The target is an ArsR family transcriptional regulator from Betaproteobacteria.

Target sequence: MSEANLSTSSTAEASYEPWVSPDQAEVHFILERASRYFSLLAEPARLRILQAVCDKECSVQEIVGQTSLPQPNVSRHLSLLFNAGVLSRRRDGTFVFYKVSDPLVTQLCRTVCVHLATSALAKPSVV

Starting antibody Fv, with heavy (HC) and light (LC) chains each numbered sequentially and always labelled below, so that unlabelled residues are the target's: VH: EVQLVESGGGLVQPGGSLRLSCAASGFTLSGAIMHWVRQAPGKGLEWVASIDVFVDDTYYADSVKGRFTISADTSKNTAYLQMNSLRAEDTAVYYCARERTGFLSADLDYWGQGTLVTVSS VL: DIQMTQSPSSLSASVGDRVTITCRASQSIDFFLAWYQQKPGKAPKLLIYSADILQSGVPSRFSGSRSGTDFTLTISSLQPEDFATYYCQQGVNSYEFTFGQGTKVEIK

A model of the two together, with the target as the first chain:
Amino acid sequence: MSEANLSTSSTAEASYEPWVSPDQAEVHFILERASRYFSLLAEPARLRILQAVCDKECSVQEIVGQTSLPQPNVSRHLSLLFNAGVLSRRRDGTFVFYKVSDPLVTQLCRTVCVHLATSALAKPSVV
Amino acid sequence: EVQLVESGGGLVQPGGSLRLSCAASGFTLSGAIMHWVRQAPGKGLEWVASIDVFVDDTYYADSVKGRFTISADTSKNTAYLQMNSLRAEDTAVYYCARERTGFLSADLDYWGQGTLVTVSS
Amino acid sequence: DIQMTQSPSSLSASVGDRVTITCRASQSIDFFLAWYQQKPGKAPKLLIYSADILQSGVPSRFSGSRSGTDFTLTISSLQPEDFATYYCQQGVNSYEFTFGQGTKVEIK
Repeated sequence: MSEANLSTSSTAEASYEPWVSPDQAEVHFILERASRYFSLLAEPARLRILQAVCDKECSVQEIVGQTSLPQPNVSRHLSLLFNAGVLSRRRDGTFVFYKVSDPLVTQLCRTVCVHLATSALAKPSVV
Repeated sequence: EVQLVESGGGLVQPGGSLRLSCAASGFTLSGAIMHWVRQAPGKGLEWVASIDVFVDDTYYADSVKGRFTISADTSKNTAYLQMNSLRAEDTAVYYCARERTGFLSADLDYWGQGTLVTVSS
Repeated sequence: DIQMTQSPSSLSASVGDRVTITCRASQSIDFFLAWYQQKPGKAPKLLIYSADILQSGVPSRFSGSRSGTDFTLTISSLQPEDFATYYCQQGVNSYEFTFGQGTKVEIK
């Protein structure tokens, strides 16, 4: 009822869809979820953080140093990524470490980074 | 099932201290991010403080920095707001709230009913 | 720091009216915008999170939308229980949450 409601409740407007099959409704739901998932990766600050941790577990201080972002911003994005299930974390004494725990995020991060590096060496691309 | 119950409000003179409690049930505080939000009489909502309990990181609004301390006791499943050097402008209803987990969002999905703090001579 | 400019500050409406409340962020907050309803003497109640996702148990007459940094809460057909104050909120770039100033919806 909740996430798909806005996209299916626009019946007051002139455009009317007389039939949405169960398969189409399931696709619309999946696409909405996929859209939210990609938005998690669409913020430059979160991408810089993910790049810093995509290959190894990192402390908050290491991530701050690698990204050059203010520590409160890094901490906030890490908490959001952890809450979303993208990162896991552990405490070791006074330090907290983060690592990528979602295999899909790791695969996407690696694939996109390799693609962009390869494209930059072949020719610049402007998107 | 999730419940937050604030307590510890009351009447206090300027310069005094109070400690607010936020007893949580229906979830464990140890993995939560908790917030205090206040509302002065007839006014809007103002964020006061946050704690990421697992990492023990705390954050404060400029208006309360140095005077207020947010903390959590996971053995009691309770968050706290220690308020020192209280001023008349701290008079408000104080709410504790939980940040949503399991989804990429920055909203407060559960709130307590609030506790009134009155700072007056 | 991110400012949330909410408008109007108040409005009068009749039962059955379509009501629209707007919130503008001073910089991009992506979809990280929540709407709350507050009735006198009560705690705020979450209506919409992530700009357009309806919280469980909230009637479908409530909806949210986003265009860039402009966010809209719509009540398609105002009911007697909807007379309340509404707040938008963000907290995506830091733990410094900011709320709009509120919109009071009153009986005409």

All structures and binding effects here are computed, and only experiments could confirm them.

## Variant 1: two tyrosines

Q: HC Tyr59 grazes target Pro72 and Ser75, while LC Tyr95 lies against Ser75 and Arg76 and hydrogen-bonds to Ser79. What happens when HC Y59F and LC Y95F remove both hydroxyls?

A: The variant is predicted to bind better and becomes the parent sequence. Both rings keep their contacts, apart from the Ser79 bond. HC Phe54 gains Val96, and the LC Ser94 backbone bonds to Arg76. The rings seem to matter more than their hydroxyls along this helix.

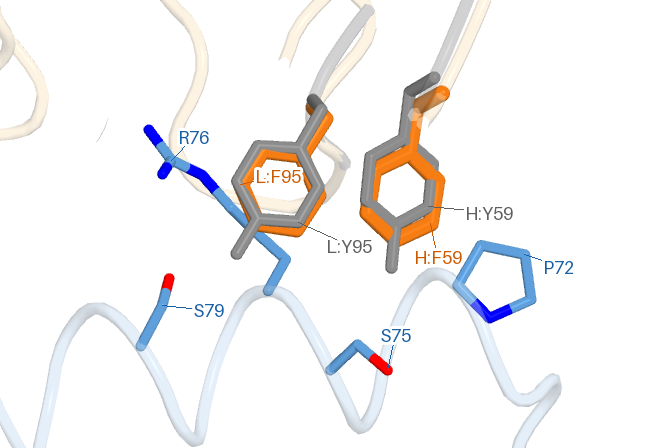
LC Y95F and HC Y59F near Pro72, Ser75, Arg76 and Ser79, with old side chains gray, new ones orange and target residues blue. In every panel, a dashed line is a polar contact in that particular model; the text counts only contacts that most of the models share.

## Variant 2: two acids and a threonine

Q: HC Thr101 brushes Asn83, LC Asp30 now only brushes Ser39 and Ala42, and LC Glu96 has no lasting contact. How do HC T101L, LC D30G and LC E96R fare?

A: The predicted effect is negative. The antibody docks differently, with HC Leu101 making a backbone bond to Asp55, LC Gly30 near Ala117 and Thr118, and LC Arg96 unengaged. Added positive charge may suit the original arginine-rich site poorly.

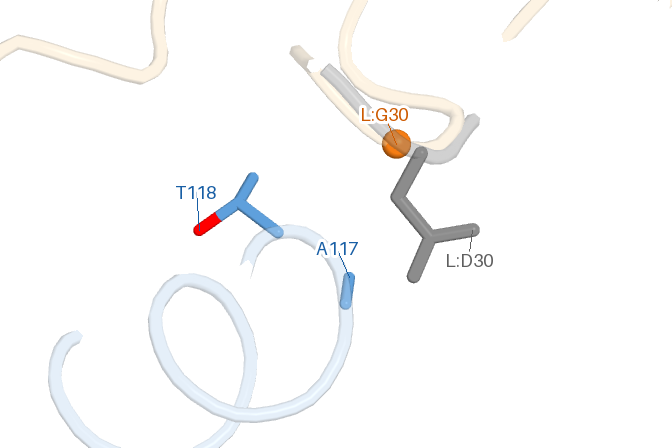
LC D30G near Ala117 and Thr118, with the old binder laid onto the new pose.

## Variant 3: three heavy-chain loops

Q: HC Gly31 skims Arg89, and HC Gly102 pairs backbones with Asn83. HC Phe54 covers strand residues Arg89, Arg90, Arg91 and Val96, with a backbone bond to Arg91. What follows from HC G31D, F54A and G102D?

A: The variant underperforms in silico. HC Asp102 keeps the backbone bond and HC Asp31 grazes Phe82, but HC Ala54 hardly reaches Arg89 and Arg91. New contacts with Ser79 and Asn83 probably cannot make up for the missing ring.

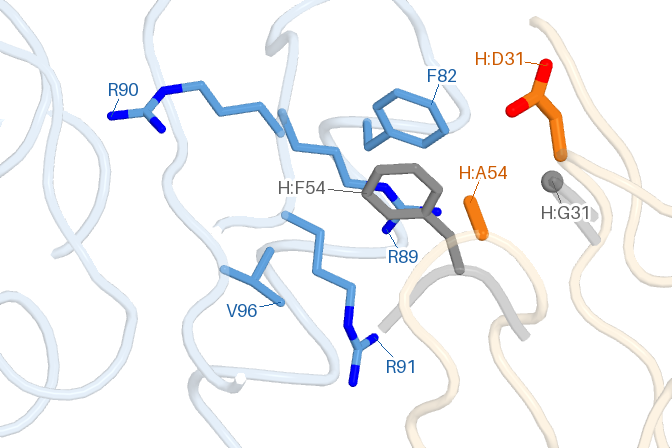
HC F54A and G31D beside Phe82, Arg89, Arg90, Arg91 and Val96.

## Variant 4: rearranging acids

Q: HC Asp52 forms a salt bridge with Arg89, HC Ser30 has no regular partner, and LC Asp30 lies lightly against Ser39 and Ala42. What do HC S30D, HC D52E and LC D30S do?

A: They are predicted to diminish binding sharply. No reliable pose emerges, so the cause is uncertain. Glutamate keeps the charge, but its extra length may fit poorly beside Arg89.

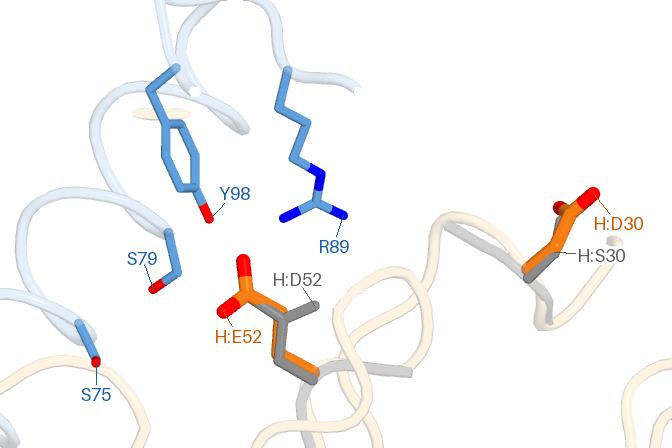
HC D52E and S30D laid onto the earlier pose, with Ser75, Ser79, Arg89 and Tyr98.

## Variant 5: more hydrophobic side chains

Q: HC Leu104 nestles against Leu40, Leu80 and Ala84. LC Asp30 grazes Ser39 and Ala42, and LC Asp52 pairs with Arg36 while lying near the like-charged Glu32. What about HC L104F, LC D30I and LC D52A?

A: The variant is far less likely to bind, by the model, which cannot place it with confidence. Alanine cannot keep the Arg36 salt bridge, and phenylalanine may crowd the hydrophobic patch.

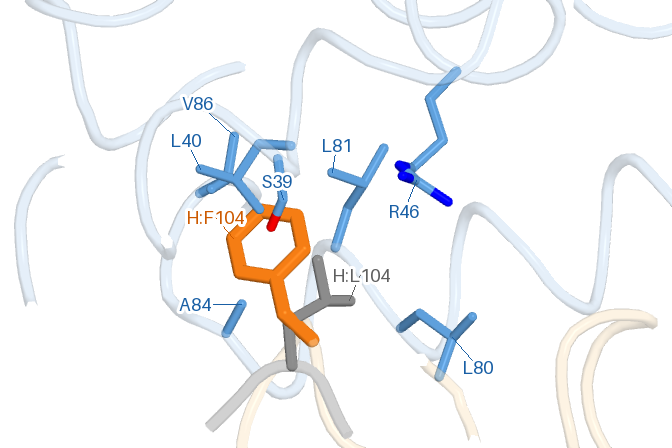
HC L104F laid onto the earlier pose, among Ser39, Leu40, Arg46, Leu80, Leu81, Ala84 and Val86.

## Variant 6: within CDR-H3

Q: HC Thr101 just reaches Asn83, and HC Ala106 just reaches Arg76 and Leu80. What comes of HC T101L and A106V?

A: The predicted effect is neutral, and the parent sequence stays. HC Val106 packs against Arg76, while HC Leu101 finds no stable partner. Gains at Ser75 may be offset by lost hydrogen bonds from HC Gly102 to Asn83 and from LC Ser50 to Arg36.

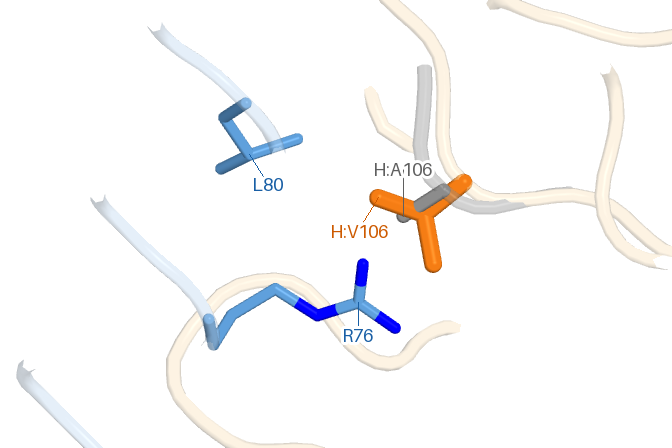
HC A106V beside Arg76 and Leu80.

## Variant 7: around Arg76

Q: Target Arg76 makes a salt bridge with HC Glu99 and bonds to the LC Gly91 backbone. LC Val92 skims it, along with Arg46, His77 and Leu80. How do HC E99Q, LC G91N and LC V92Y perform?

A: They underperform heavily in silico, leaving no dependable pose. Neutralizing the glutamate while enlarging two nearby residues plausibly disrupts the setting of Arg76.

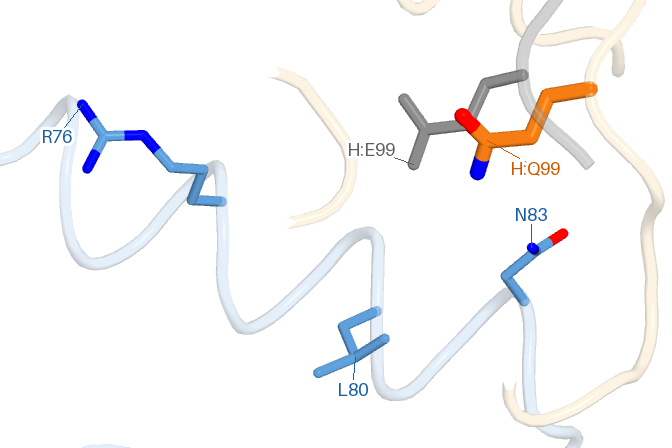
HC E99Q with Arg76, Leu80 and Asn83.

## Variant 8: CDR-H1, L1 and L3

Q: HC Ile33 lightly touches Arg76, Ser79 and Asn83, LC Asp30 grazes Ser39 and Ala42, and LC Gly91 bonds to Arg76. What is expected of HC I33L, LC D30A and LC G91R?

A: The variant is predicted to bind much worse, and its placement is unresolved. An arginine at LC 91 could bring both bulk and repulsion to Arg76, although the other replacements may contribute.

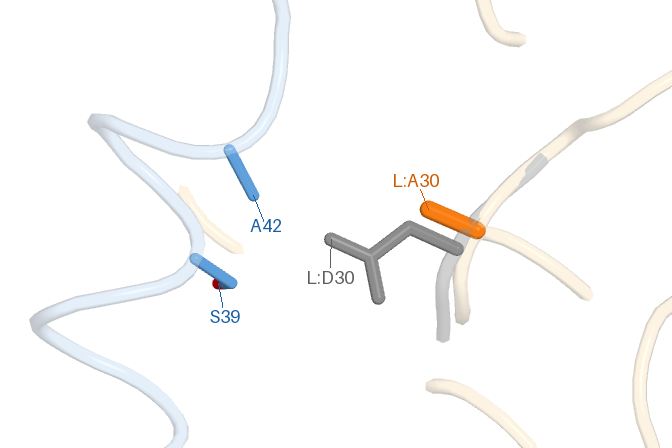
LC D30A laid onto the earlier pose, beside Ser39 and Ala42.

## Variant 9: a ring and an acid

Q: HC Gly31 skims Arg89, HC Phe54 spans Arg89 to Arg91 and Val96, and HC Glu99 pairs with Arg76. Where do HC G31Y, F54L and E99D lead?

A: The predicted effect is strongly negative, with no trustworthy complex. Leucine lacks a flat face for the strand, and aspartate may fall short of Arg76, but neither idea is tested alone.

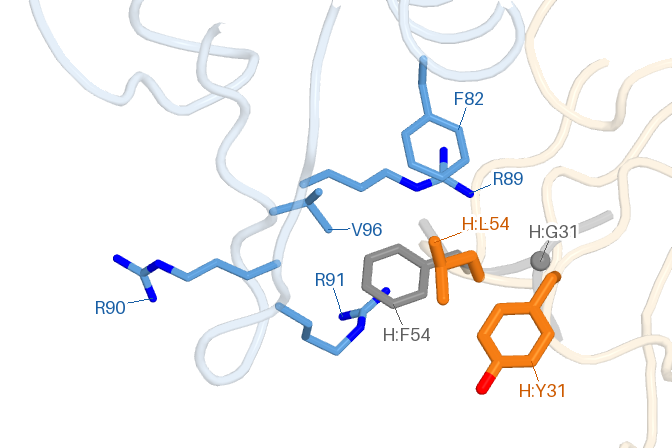
HC F54L and G31Y laid onto the earlier pose, with Phe82, Arg89, Arg90, Arg91 and Val96.

## Variant 10: CDR-H2 and L3

Q: HC Asp52 pairs with Arg89, LC Gly91 bonds to Arg76, and LC Phe95 rests on Ser75 and Arg76. What results from HC D52G, LC G91S and LC F95R?

A: Binding is predicted to diminish greatly, and the model settles on no pose. An acid is removed and a positive charge introduced near Arg76, both plausible liabilities on this basic surface.

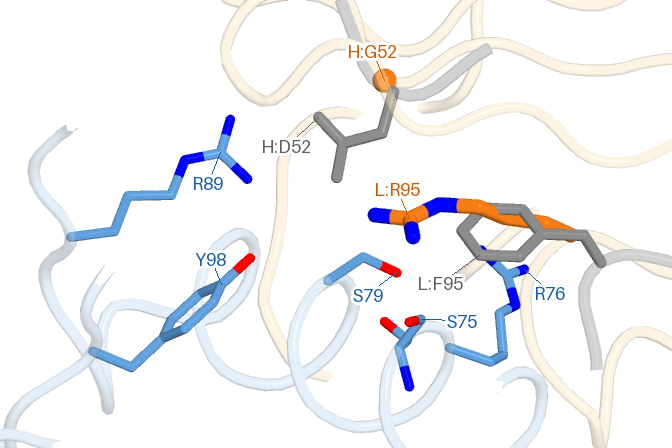
LC F95R and HC D52G laid onto the earlier pose, with Ser75, Arg76, Ser79, Arg89 and Tyr98.

## Variant 11: facing three arginines

Q: HC Asp52 pairs with Arg89, LC Phe32 brushes Arg46, and LC Ser50 hydrogen-bonds to Arg36 through backbone and side chain. What of HC D52N, LC F32R and LC S50D?

A: By the model, binding is much less likely, and no convincing pose remains. LC Arg32 might repel Arg46, and asparagine cannot form the salt bridge, though these effects cannot be separated.

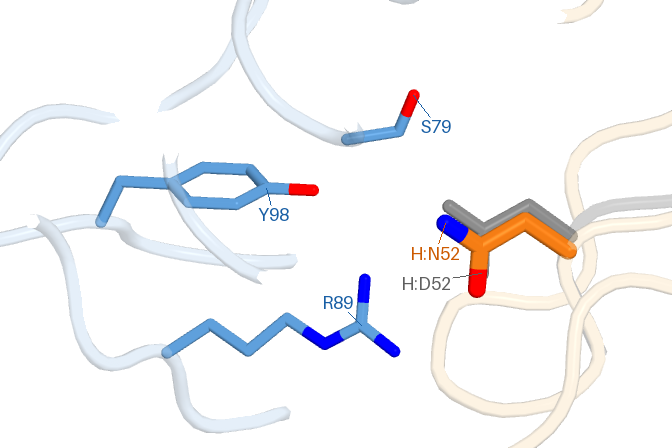
HC D52N laid onto the earlier pose, near Ser79, Arg89 and Tyr98.

## Variant 12: moving glycines

Q: HC Gly102 pairs backbones with Asn83, HC Ser105 has no steady partner, and LC Val92 skims Arg46, Arg76, His77 and Leu80. What happens with HC G102S, HC S105G and LC V92G?

A: The variant outperforms in silico and becomes the parent sequence. HC Ser102 still bonds to Asn83, HC Gly105 stays free, and LC Gly92 grazes Arg76 and Leu80. HC Phe103 gains Tyr37, and HC Asp57 and HC Phe59 engage Ser75. However, HC Asp52 loses its salt bridge and HC Leu104 leaves Leu40 and Leu80. The new glycines may let the loops settle differently.

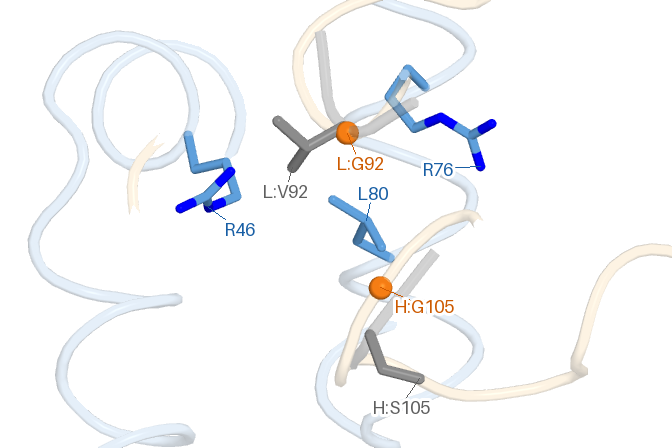
LC V92G and HC S105G with Arg46, Arg76 and Leu80.

## Variant 13: along CDR-H3

Q: HC Phe103 lies against Arg36, Tyr37, Leu40 and Ala84, while HC Thr101 grazes Asn83 and HC Ala106 grazes Arg76. How do HC T101L, F103Y and A106V fare?

A: They are predicted to boost binding, and all three enter the parent sequence. HC Tyr103 keeps the ring's partners, HC Val106 packs against Arg76, and HC Leu101 only brushes Asn83, to which HC Ser102 no longer bonds. Two of these replacements are neutral together in variant 6, so the gain may reflect the tyrosine or the altered loops around them.

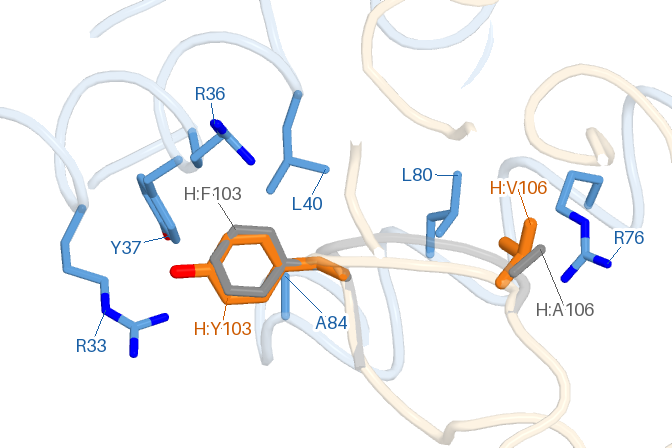
HC F103Y and A106V with Arg33, Arg36, Tyr37, Leu40, Arg76, Leu80 and Ala84.

## Variant 14: three phenylalanines

Q: HC Phe54 covers Arg89 to Arg91 and Val96, and HC Phe59 rests on Pro72 and Ser75. LC Phe95 lies on Ser75 and Arg76 and pairs backbones with Pro72. What do HC F54I, HC F59Y and LC F95L bring?

A: The variant is predicted to bind far worse. HC Ile54 keeps its backbone bond to Arg91 but packs only against Arg89. LC Leu95 retains its contacts, HC Tyr59 adds Gln71 and a bond to Ser75, and the HC Asp52 salt bridge returns. Reduced strand coverage is a likely cost, echoing variant 3.

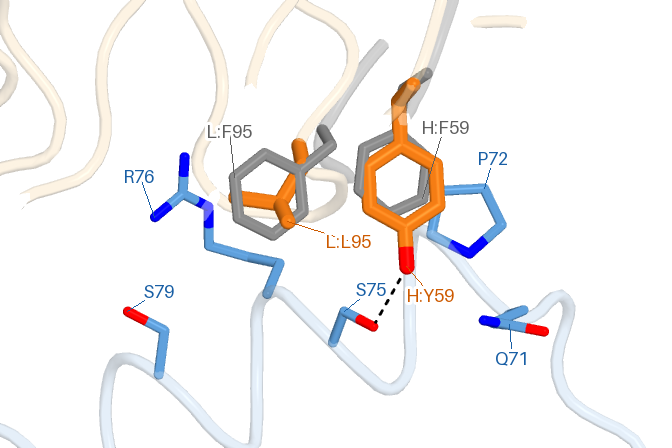
LC F95L and HC F59Y along Gln71, Pro72, Ser75, Arg76 and Ser79.

## Variant 15: a hydroxyl and two methionines

Q: HC Phe59 contacts Pro72 and Ser75, LC Ile53 brushes Arg36, and LC Ser94 sits against Asn73. What is the effect of HC F59Y, LC I53M and LC S94M?

A: The predicted effect is markedly negative. HC Tyr59 trades Ser75 for Arg76, LC Met53 packs against Arg36, and LC Met94 moves to Arg76 and Leu80. HC Val106 and LC Gly91 lose Arg76, and LC Phe32 loses Leu80, suggesting that LC Met94 displaces them.

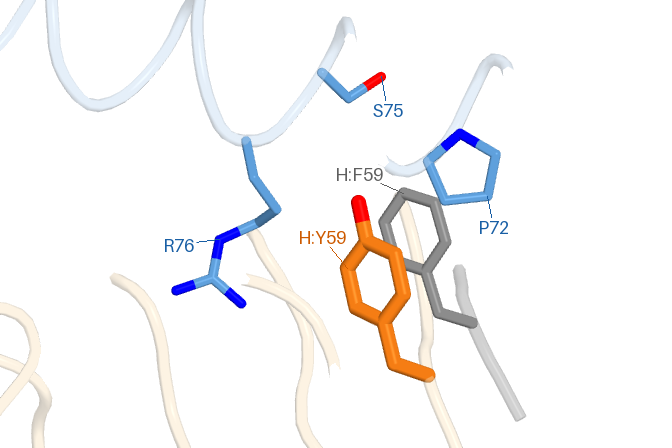
HC F59Y with Pro72, Ser75 and Arg76.

## Variant 16: redistributing bulk

Q: HC Val55 touches Val96 and makes a backbone bond to Arg91. HC Tyr103 covers Arg36, Tyr37, Leu40 and Ala84, and LC Gly92 skims Arg46, Arg76, His77 and Leu80. What follows from HC V55A, HC Y103D and LC G92F?

A: The variant underperforms badly in silico. HC Ala55 loosens from the strand, HC Asp103 swaps the ring's packing for a salt bridge with Arg33, and LC Phe92 meets Glu43 as its loop loses contacts with Pro72 and Asn73. Charge pairing apparently cannot offset these losses.

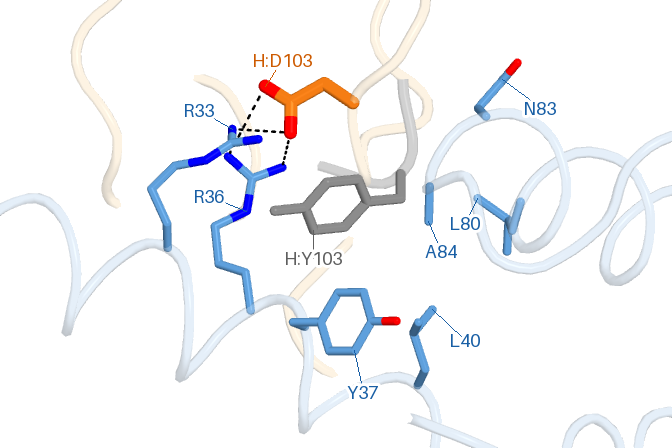
HC Y103D with Arg33, Arg36, Tyr37, Leu40, Leu80, Asn83 and Ala84.

## Variant 17: CDR-L1 and L3

Q: LC Phe31 rests on Arg36 and Ser39, the LC Asn93 backbone bonds to Asn73, and LC Ser94 packs against that same residue. How do LC F31Y, N93P and S94Q perform?

A: The variant is far less likely to bind, by the model. LC Tyr31 adds a bond to the Arg36 backbone, but LC Pro93 shifts to Arg76 and Leu80, and LC Gln94 to Glu43 and His77. Backbone bonds to Pro72, Asn73 and Arg76 vanish, possibly because proline, which is rigid and lacks an amide hydrogen, reshapes the loop.

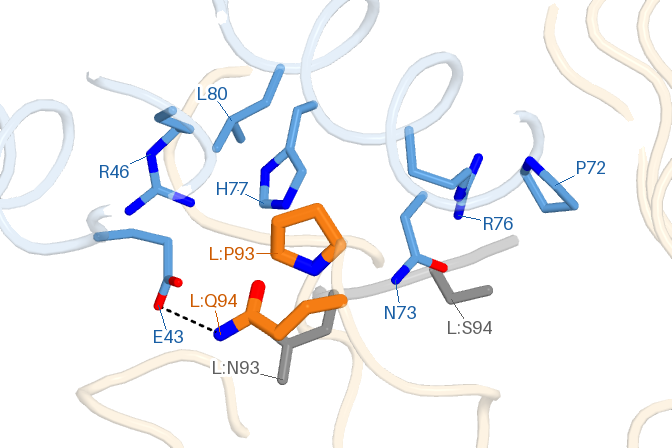
LC S94Q and N93P with Glu43, Arg46, Pro72, Asn73, Arg76, His77 and Leu80.

## What the predictions favor

Variant 13 is the best design overall and is predicted to bind far better than the starting antibody. It carries HC Y59F, T101L, G102S, F103Y, S105G and A106V, with LC V92G and Y95F.

Final sequence: VH: EVQLVESGGGLVQPGGSLRLSCAASGFTLSGAIMHWVRQAPGKGLEWVASIDVFVDDTFYADSVKGRFTISADTSKNTAYLQMNSLRAEDTAVYYCARERLSYLGVDLDYWGQGTLVTVSS VL: DIQMTQSPSSLSASVGDRVTITCRASQSIDFFLAWYQQKPGKAPKLLIYSADILQSGVPSRFSGSRSGTDFTLTISSLQPEDFATYYCQQGGNSFEFTFGQGTKVEIK

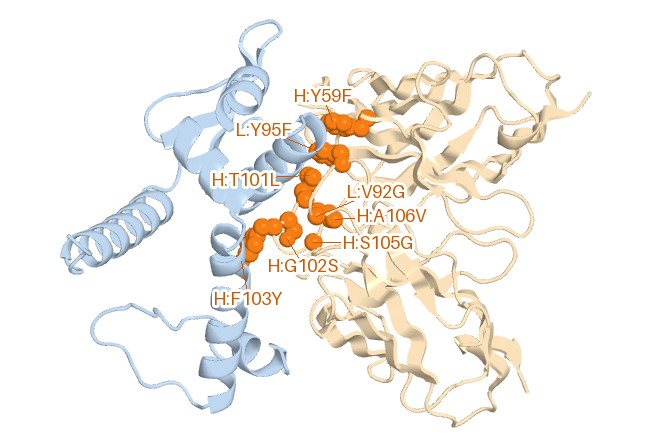
The whole final complex, with the target pale blue, the binder pale orange and side chains that differ from the start as orange spheres.

Since every variant combines replacements, preferences at single positions remain inferences. The predictions favor aromatic rings on three surfaces: HC Phe54, helped by HC Val55, on the strands at Arg89 to Arg91 and Val96; HC Tyr103 and LC Phe31 around the Arg36 helix; and HC Phe59 and LC Phe95 along Pro72 to Arg76.

They also favor acids facing the target's arginines, with HC Glu99 at Arg76, LC Asp52 at Arg36 and LC Asp30 at Arg46. The HC Asp52 bridge to Arg89 appears dispensable, although every variant replacing that residue fares poorly in the model. CDR-L3 seems to need small residues at LC 91, 92 and 94 to preserve its backbone bonds to Pro72, Asn73 and Arg76.

The changes to avoid, by these predictions, are new arginines facing this basic site, bulk or proline at LC 91 to 94, and loss of the rings at HC 54 and HC 103.